# A minibinder interface on ribosomal protein eL27

## The covered surface

The binder covers a patch of strands and loops on large ribosomal subunit protein eL27 from Portuninae, extending to the protein's C-terminal tail. The starting design, a 75-residue minibinder, meets this surface with its first helix, the following loop and its third helix.

Target sequence: MVKVYKPGRVVILLTGKQAGKKAIVIKSNDEGTQDRPYEHGLVAGIERYPRKVTKSMSKKKIARRSKIKPFVRIVNLKHVMPTRYTATDIVFDKVEINKEILKDPARRKKARRMVKAKLEERYKSGKNRWLFQKLRF

Starting binder sequence: SEESEEKVEKYRKKKLKLIEKELLNLNLFDPEDVREIIRKYIRKGVDSDVSFRKVAFKIMRELKEYMRRREEENQ

Co-folded model of the target and the binder:
């Protein structure tokens, strides 16, 4: 068995509100489950990408332009495009970020804050650069 | 008018060529499949009500299906 949507795989969403946005697979159910009898996955992605920064900018301006708006959702894997990129170095706390917490608005909000922090940390370190570049369409 | 329609067609072709360039830059698809699908959209046109961003994602879904079919044929 070959697992295309392994944890850490970077994907591009092809439909829905976040069409064109890049995301990282947290967990996939390639065979489906009883409540979702289709291939699906939990992904953490970028709703709003960081803006370009230069060394001449103030620290305040750099911080403002380096903000990331995240999303966390379950997606139908037929409607995402897997890429060759992986982000296995970005580790998410699966106790706080999982399929079940998405049903609770408060825990979902906490999960988004945790994803935001992880993504901003990685962006500022200069790692996974392709992940943080939006599609040019 | 005829002049207005020509400007719209030039704009559409230009945008489809930009989409083609970006799809090739992704290095995720067979380049011949990308060029073939873009030629198809240039010849058939695109509904004026559909944004080119949405057209690009529709094209990506078609390309994913091409890749799936090729995978099945090689099995």
């Amino acid at each position: 068995m070959v697992k295309v949507y392994k944890p850490g795989r970077v994907v591009i969403l092809l439909t829905g509100k976040q069409a064109g946005k890049k995301a990282i697979v947290i967990k996939s159910n390639d065979e489906g489950t009883q409540d979702r009898p289709y291939e699906h996955g939990l992904v953490a992605g970028i709703e709003r990408y960081p803006r370009k920064v230069t060394k001449s900018m103030s620290k305040k301006k750099i911080a403002r332009r380096s903000k990331i708006k995240p999303f966390v959702r379950i997606v139908n894997l037929k409607h995402v495009m897997p890429t060759r990129y992986t982000a296995t170095d970005i580790v998410f706390d699966k106790v706080e970020i999982n399929k079940e917490i998405l049903k609770d608005p408060a825990r979902r909000k906490k999960a988004r804050r945790m994803v935001k922090a992880k993504l901003e940390e990685r962006y500022k370190s200069g790692k996974n650069r392709w992940l943080f570049q939006k599609l040019r369409f | 008018s005829e002049e207005s329609e020509e400007k719209v067609e030039k704009y559409r072709k230009k945008k489809l060529k930009l989409i083609e360039k970006e799809l090739l830059n992704l290095n995720l698809f067979d380049p011949e499949d990308v060029r073939e699908i873009i030629r198809k959209y240039i010849r058939k046109g695109v509904d004026s009500d559909v944004s080119f961003r949405k057209v690009a994602f529709k094209i990506m879904r078609e390309l994913k299906e091409y890749m799936r079919r090729r995978e099945e044929e090689n099995q």

All structures and binding changes here are computed, reflecting how a model judges each variant's interface, and none is measured. Each mutant is made from and compared with the current lead, initially the starting design. Residues belong to the binder unless marked as the target's.

## The loop and neighbouring helices

The first mutant combines L28R, R53Q and A56L. Loop residue L28 rests on target M81 and T83. In the third helix, R53 hydrogen-bonds to the backbone of target A19, near the like charge of target K21, and A56 touches target F137. Predicted binding is far weaker, and the model cannot place the binder reliably. A charge against methionine may be costly, but any of the substitutions could be responsible.

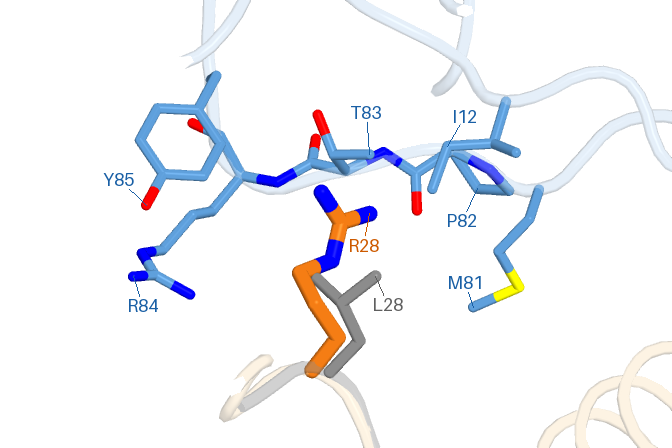
L28R laid onto the earlier pose near target M81, T83 and R84, with the old side chain gray, the new one orange and target residues blue. In every panel, a dashed line is a polar contact in that particular model; the text counts only contacts that most of the models share.

L23E and L28F alter a first-helix leucine touching target F137 and the loop leucine on target M81 and T83. Computed binding goes down sharply, leaving no dependable pose. Glutamate is a poor partner for a phenyl ring, and the loop may not accommodate phenylalanine.

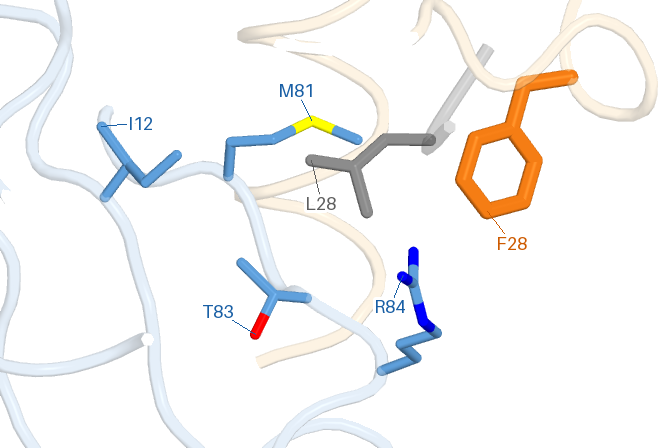
L28F laid onto the earlier pose beside target I12, M81, T83 and R84.

N27K replaces a loop residue whose backbone hydrogen-bonds to target R84. The substitution is predicted to be neutral and is not kept. K27 lies against that arginine instead, while M67 loses contact with target M81, suggesting some latitude at this position.

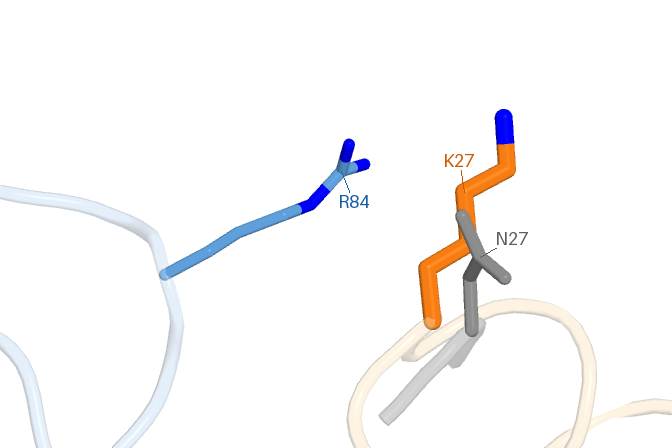
N27K beside target R84.

L23V and A56L change two residues that both touch target F137. The mutant is a poorer predicted binder, with an uncertain pose. Shortening one side chain while lengthening the other may spoil the fit around the ring.

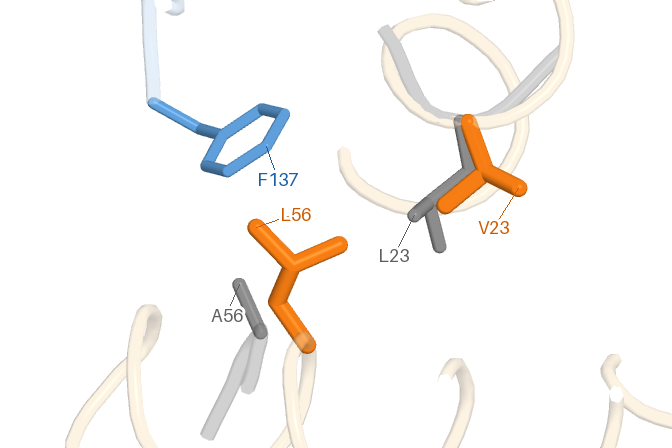
A56L and L23V around target F137.

## Around target A19 and W130

F57K replaces a third-helix ring lying on target A19 and G20. It is predicted to diminish binding greatly, and no reliable complex emerges. These small target residues offer no counter-charge, so lysine probably suits them badly.

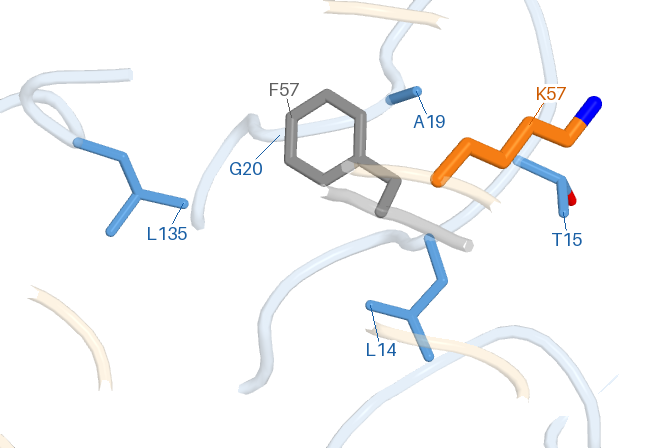
F57K laid onto the earlier pose near target L14, A19 and G20.

F57Y adds a hydroxyl to the same ring over target A19 and G20. Predicted binding is essentially unchanged, and the lead stands. Tyrosine preserves the packing, which probably explains the tolerance. R53 loses its bond to target A19 but also moves clear of target K21.

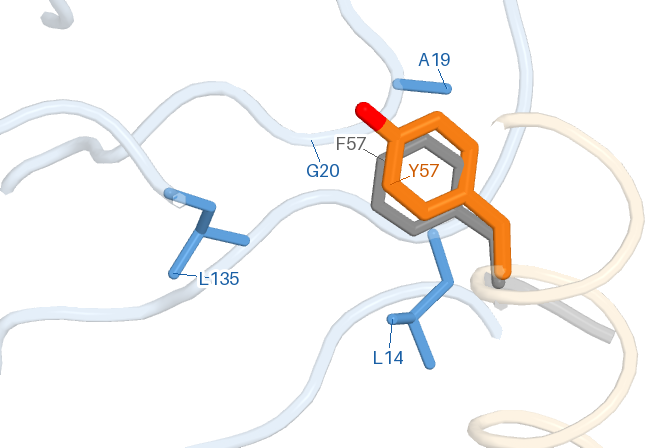
F57Y over target L14, A19 and G20.

L26Q alters a first-helix residue that hydrogen-bonds through its backbone to target R84. Computed binding holds roughly level, so leucine stays. Q26 hydrogen-bonds to target W130 and touches target L135, and R53 reaches target F137. These gains may be offset as R61 leaves target T15 and K64 loses its bond to target Y5.

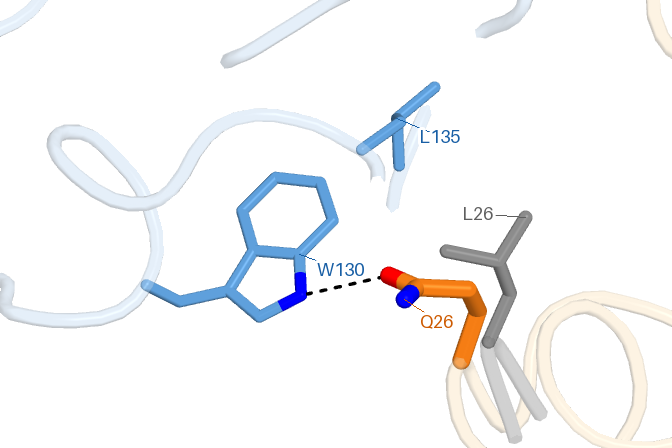
L26Q with target W130 and L135.

F57L, M60R and R61F come together in the third helix. F57 covers target A19 and G20, and M60 sits among target I12, L14 and F137. R61 touches target L14 and T15 and bonds to the former's backbone. This is a much poorer predicted binder, without a settled pose. Arginine in the hydrophobic surroundings of position 60 is a plausible cause, though it is not tested alone.

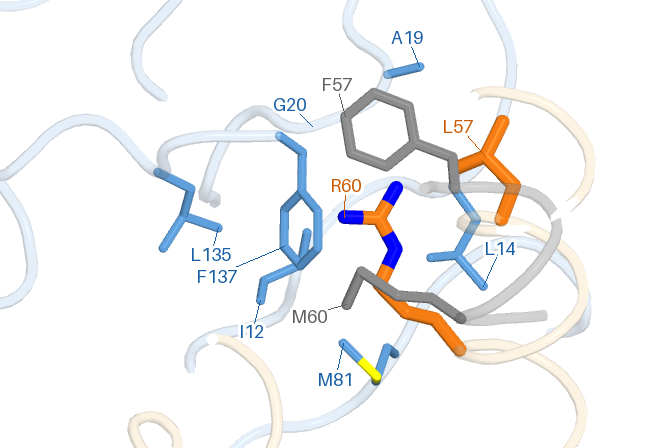
M60R and F57L near target I12, L14, A19 and F137.

In the first helix, I19D and L26V replace a residue that grazes target F137 and one whose backbone bonds to target R84. The pair is predicted to be strongly deleterious, and the binder's placement becomes unreliable. Aspartate and valine both favor helices less than the residues they replace, which could unsettle this segment.

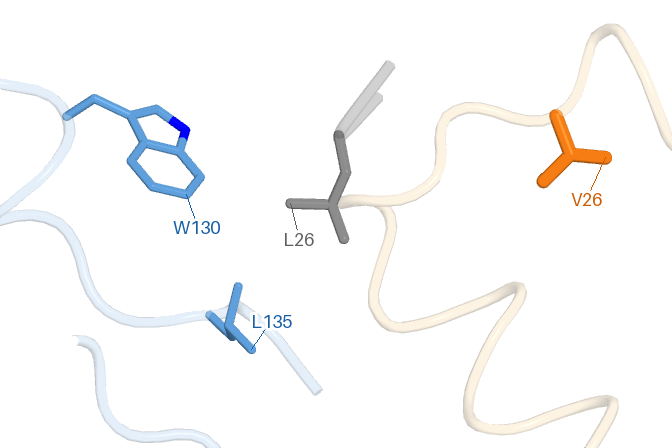
L26V laid onto the earlier pose near target W130 and L135.

F57V puts a small branched side chain in place of the ring on target A19 and G20. Computed binding goes up, and this mutant becomes the current lead. V57 packs against target L14 and A19, although R61 loses target T15 and K64 loses its bond to target Y5. The site appears to tolerate a ring but to fit a compact hydrophobic group better.

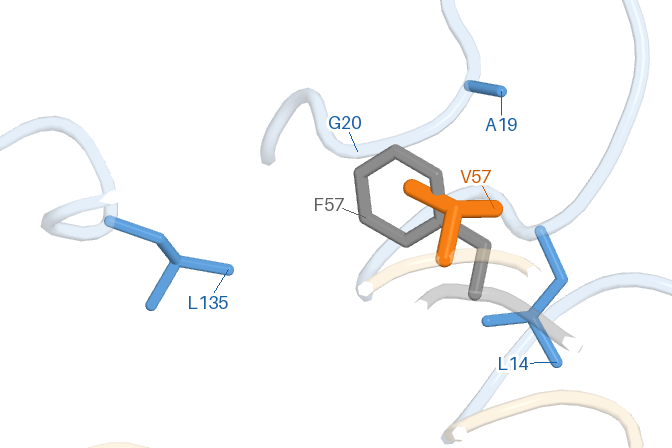
F57V beside target L14, A19 and G20.

## The third helix and the target M81 region

K64I replaces a third-helix lysine that lies on target M81 and hydrogen-bonds to the backbones of target L77, K78 and V80. Predicted binding is much weaker, with no trustworthy pose. Isoleucine cannot donate side-chain hydrogen bonds to backbone carbonyls, so an anchor is probably lost.

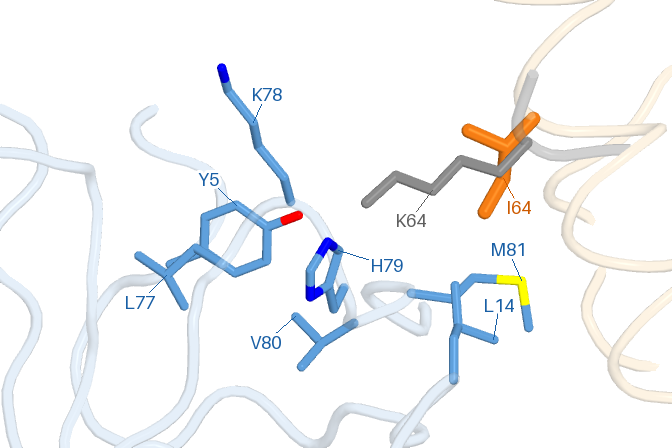
K64I near target L77, K78, V80 and M81.

F29Y and A56L change the loop's ring on target M81 and the alanine on target F137. Together they are predicted to diminish binding severely, and the pose is unresolved. A56L again appears in a weaker predicted binder, but never alone, so the added hydroxyl could equally be at fault.

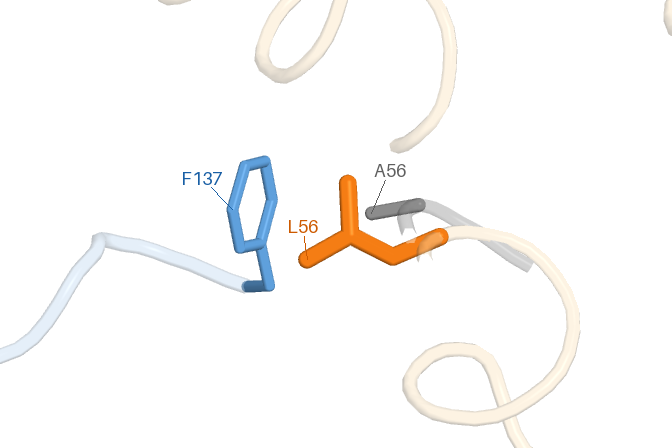
A56L laid onto the earlier pose beside target F137.

E22I and L28M replace a first-helix glutamate against target L135 and F137 and the leucine on target M81 and T83. Computed binding goes down steeply, without a credible pose. Both new residues are hydrophobic, so shape may matter here as much as greasiness.

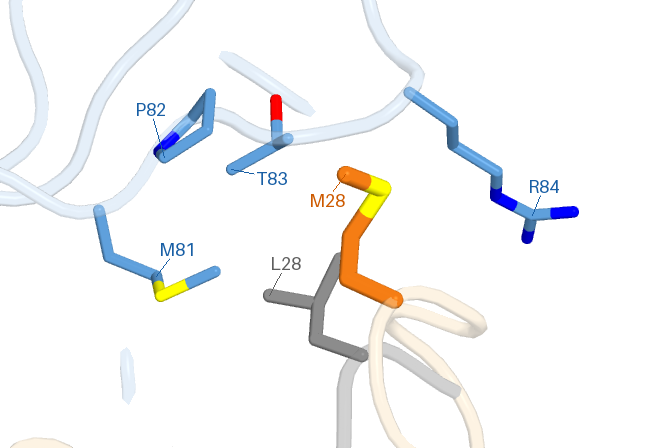
L28M near target M81, T83 and R84.

R53F, V57Y and M60I revise the third helix. In the current lead, R53 bonds to the backbone of target A19 and touches target F137, V57 contacts target L14 and A19, and M60 rests on target L14. The result is a far poorer predicted binder that the model cannot dock with confidence. Tyrosine was tolerated at 57 earlier, so giving up valine probably explains only part of the decline.

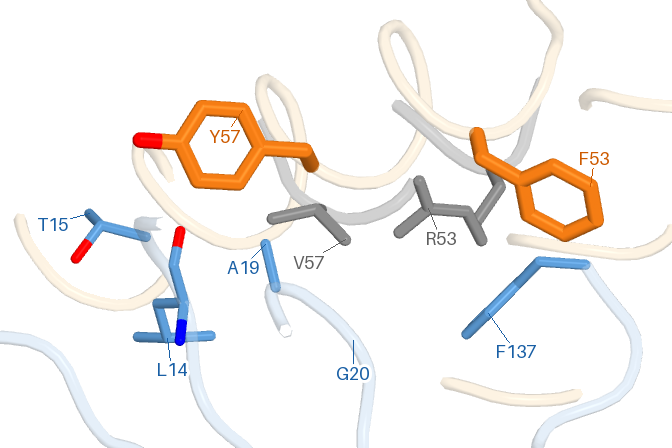
R53F and V57Y laid onto the earlier pose near target L14, A19, G20 and F137.

A56Y, M60L and R61F alter the alanine on target F137 and two residues on target L14, of which R61 also bonds to its backbone. The combination is predicted to boost binding and becomes the current lead. Y56 spans target L135 and F137, L60 meets target I12 and L14, and F61 stays on target L14. K15 and F52 also reach target F137, and K15 bonds to the backbone of target R136, while L28 leaves target T83 and M67 leaves target M81. Broader hydrophobic packing likely helps, though no single substitution can be credited.

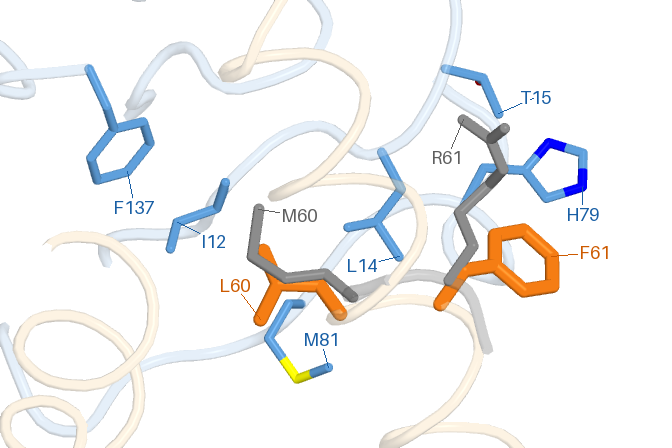
M60L and R61F near target I12, L14, H79 and F137.

N27D, V57W and K64F replace, respectively, a residue brushing target R84, the valine on target L14 and A19, and the lysine on target M81 that bonds to the backbones of target K78 and V80. Predicted binding is drastically weaker, and no pose can be trusted. Losing the lysine's amine could suffice, as K64I suggests, and tryptophan may add crowding.

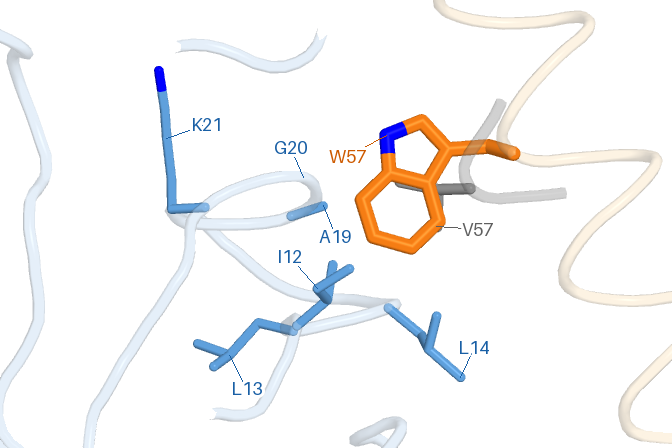
V57W near target I12, L14, A19 and G20.

F29M and Y56M exchange the rings on target M81 and on target L135 and F137 for methionines. This is predicted to be highly deleterious, leaving the arrangement in doubt. Flexible chains may substitute poorly for flat packing surfaces at either site.

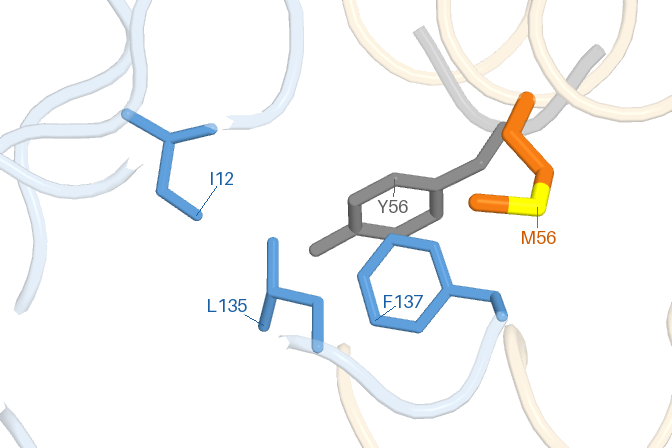
Y56M near target I12, L135 and F137.

## The second helix and the target's tail

I37K and I42E place charges at second-helix positions that have no consistent target contact. The mutant is a better predicted binder and becomes the current lead. Neither new residue engages the target steadily, though L18 now packs against target R136. The contacts do not readily explain the gain, which may arise within the binder's own fold.

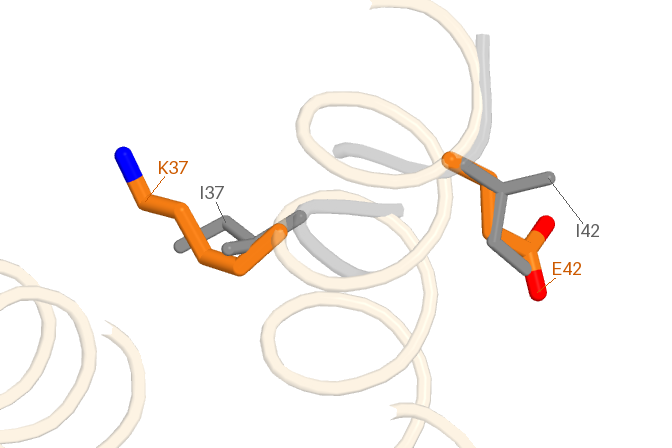
I37K and I42E, with no target residue close enough to be drawn.

L18V shortens the first-helix leucine lying on target R136. Computed binding goes down, so leucine is retained. V18 touches target F137 instead, suggesting that leucine's reach toward the arginine is the more useful contact.

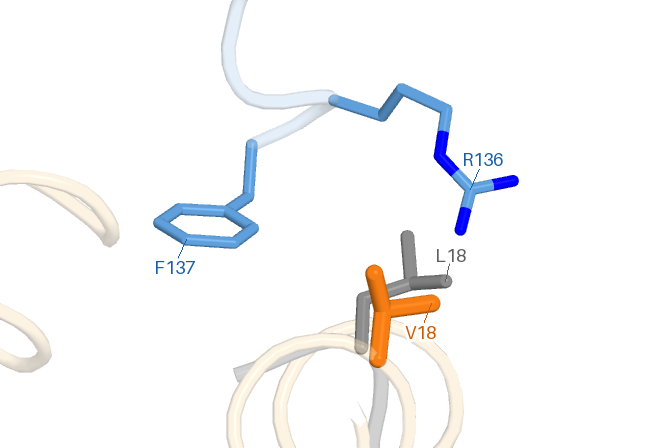
L18V beside target R136 and F137.

## The assembled interface

The best design carries I37K, I42E, A56Y, F57V, M60L and R61F. It is a far better predicted binder than the starting design, and its interface is modelled with confidence.

Final binder sequence: SEESEEKVEKYRKKKLKLIEKELLNLNLFDPEDVREKIRKYERKGVDSDVSFRKVYVKILFELKEYMRRREEENQ

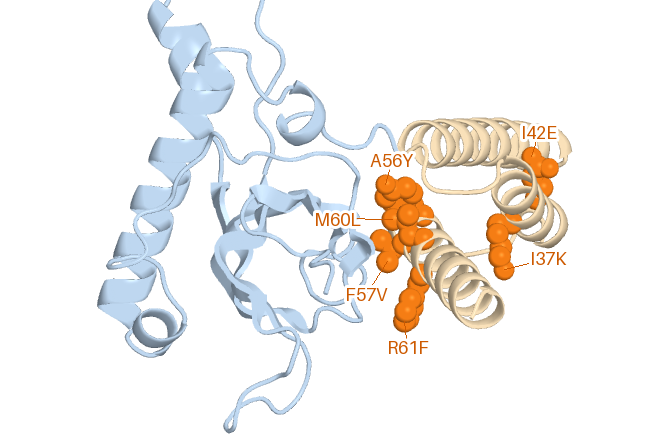
The final complex, with the target pale blue, the binder pale orange and side chains that differ from the start as orange spheres.

The predictions favor hydrophobic coverage of target I12, L14 and A19, with compact valine at 57 alongside L60 and F61. At the target's tail, they favor L18 against R136 and the ring of Y56 across L135 and F137, with the binder's K15, I19, E22 and F52 also surrounding that terminal phenylalanine. Support for Y56, L60 and F61 is joint, as it is for the charges at 37 and 42, away from the interface.

Around target M81, the predictions favor keeping L28 and F29, although neither is varied alone, and especially K64, whose amine bonds to the backbones of target L77, K78 and V80. Binder positions 26 and 27 tolerate glutamine and lysine, respectively, without predicted gain. The changes to avoid are lysine at 57, a shorter side chain at 18 and a hydrophobic replacement at 64. Less certainly, the predictions also disfavor leucine at 56 and new charges at 19, 23, 28 or 60.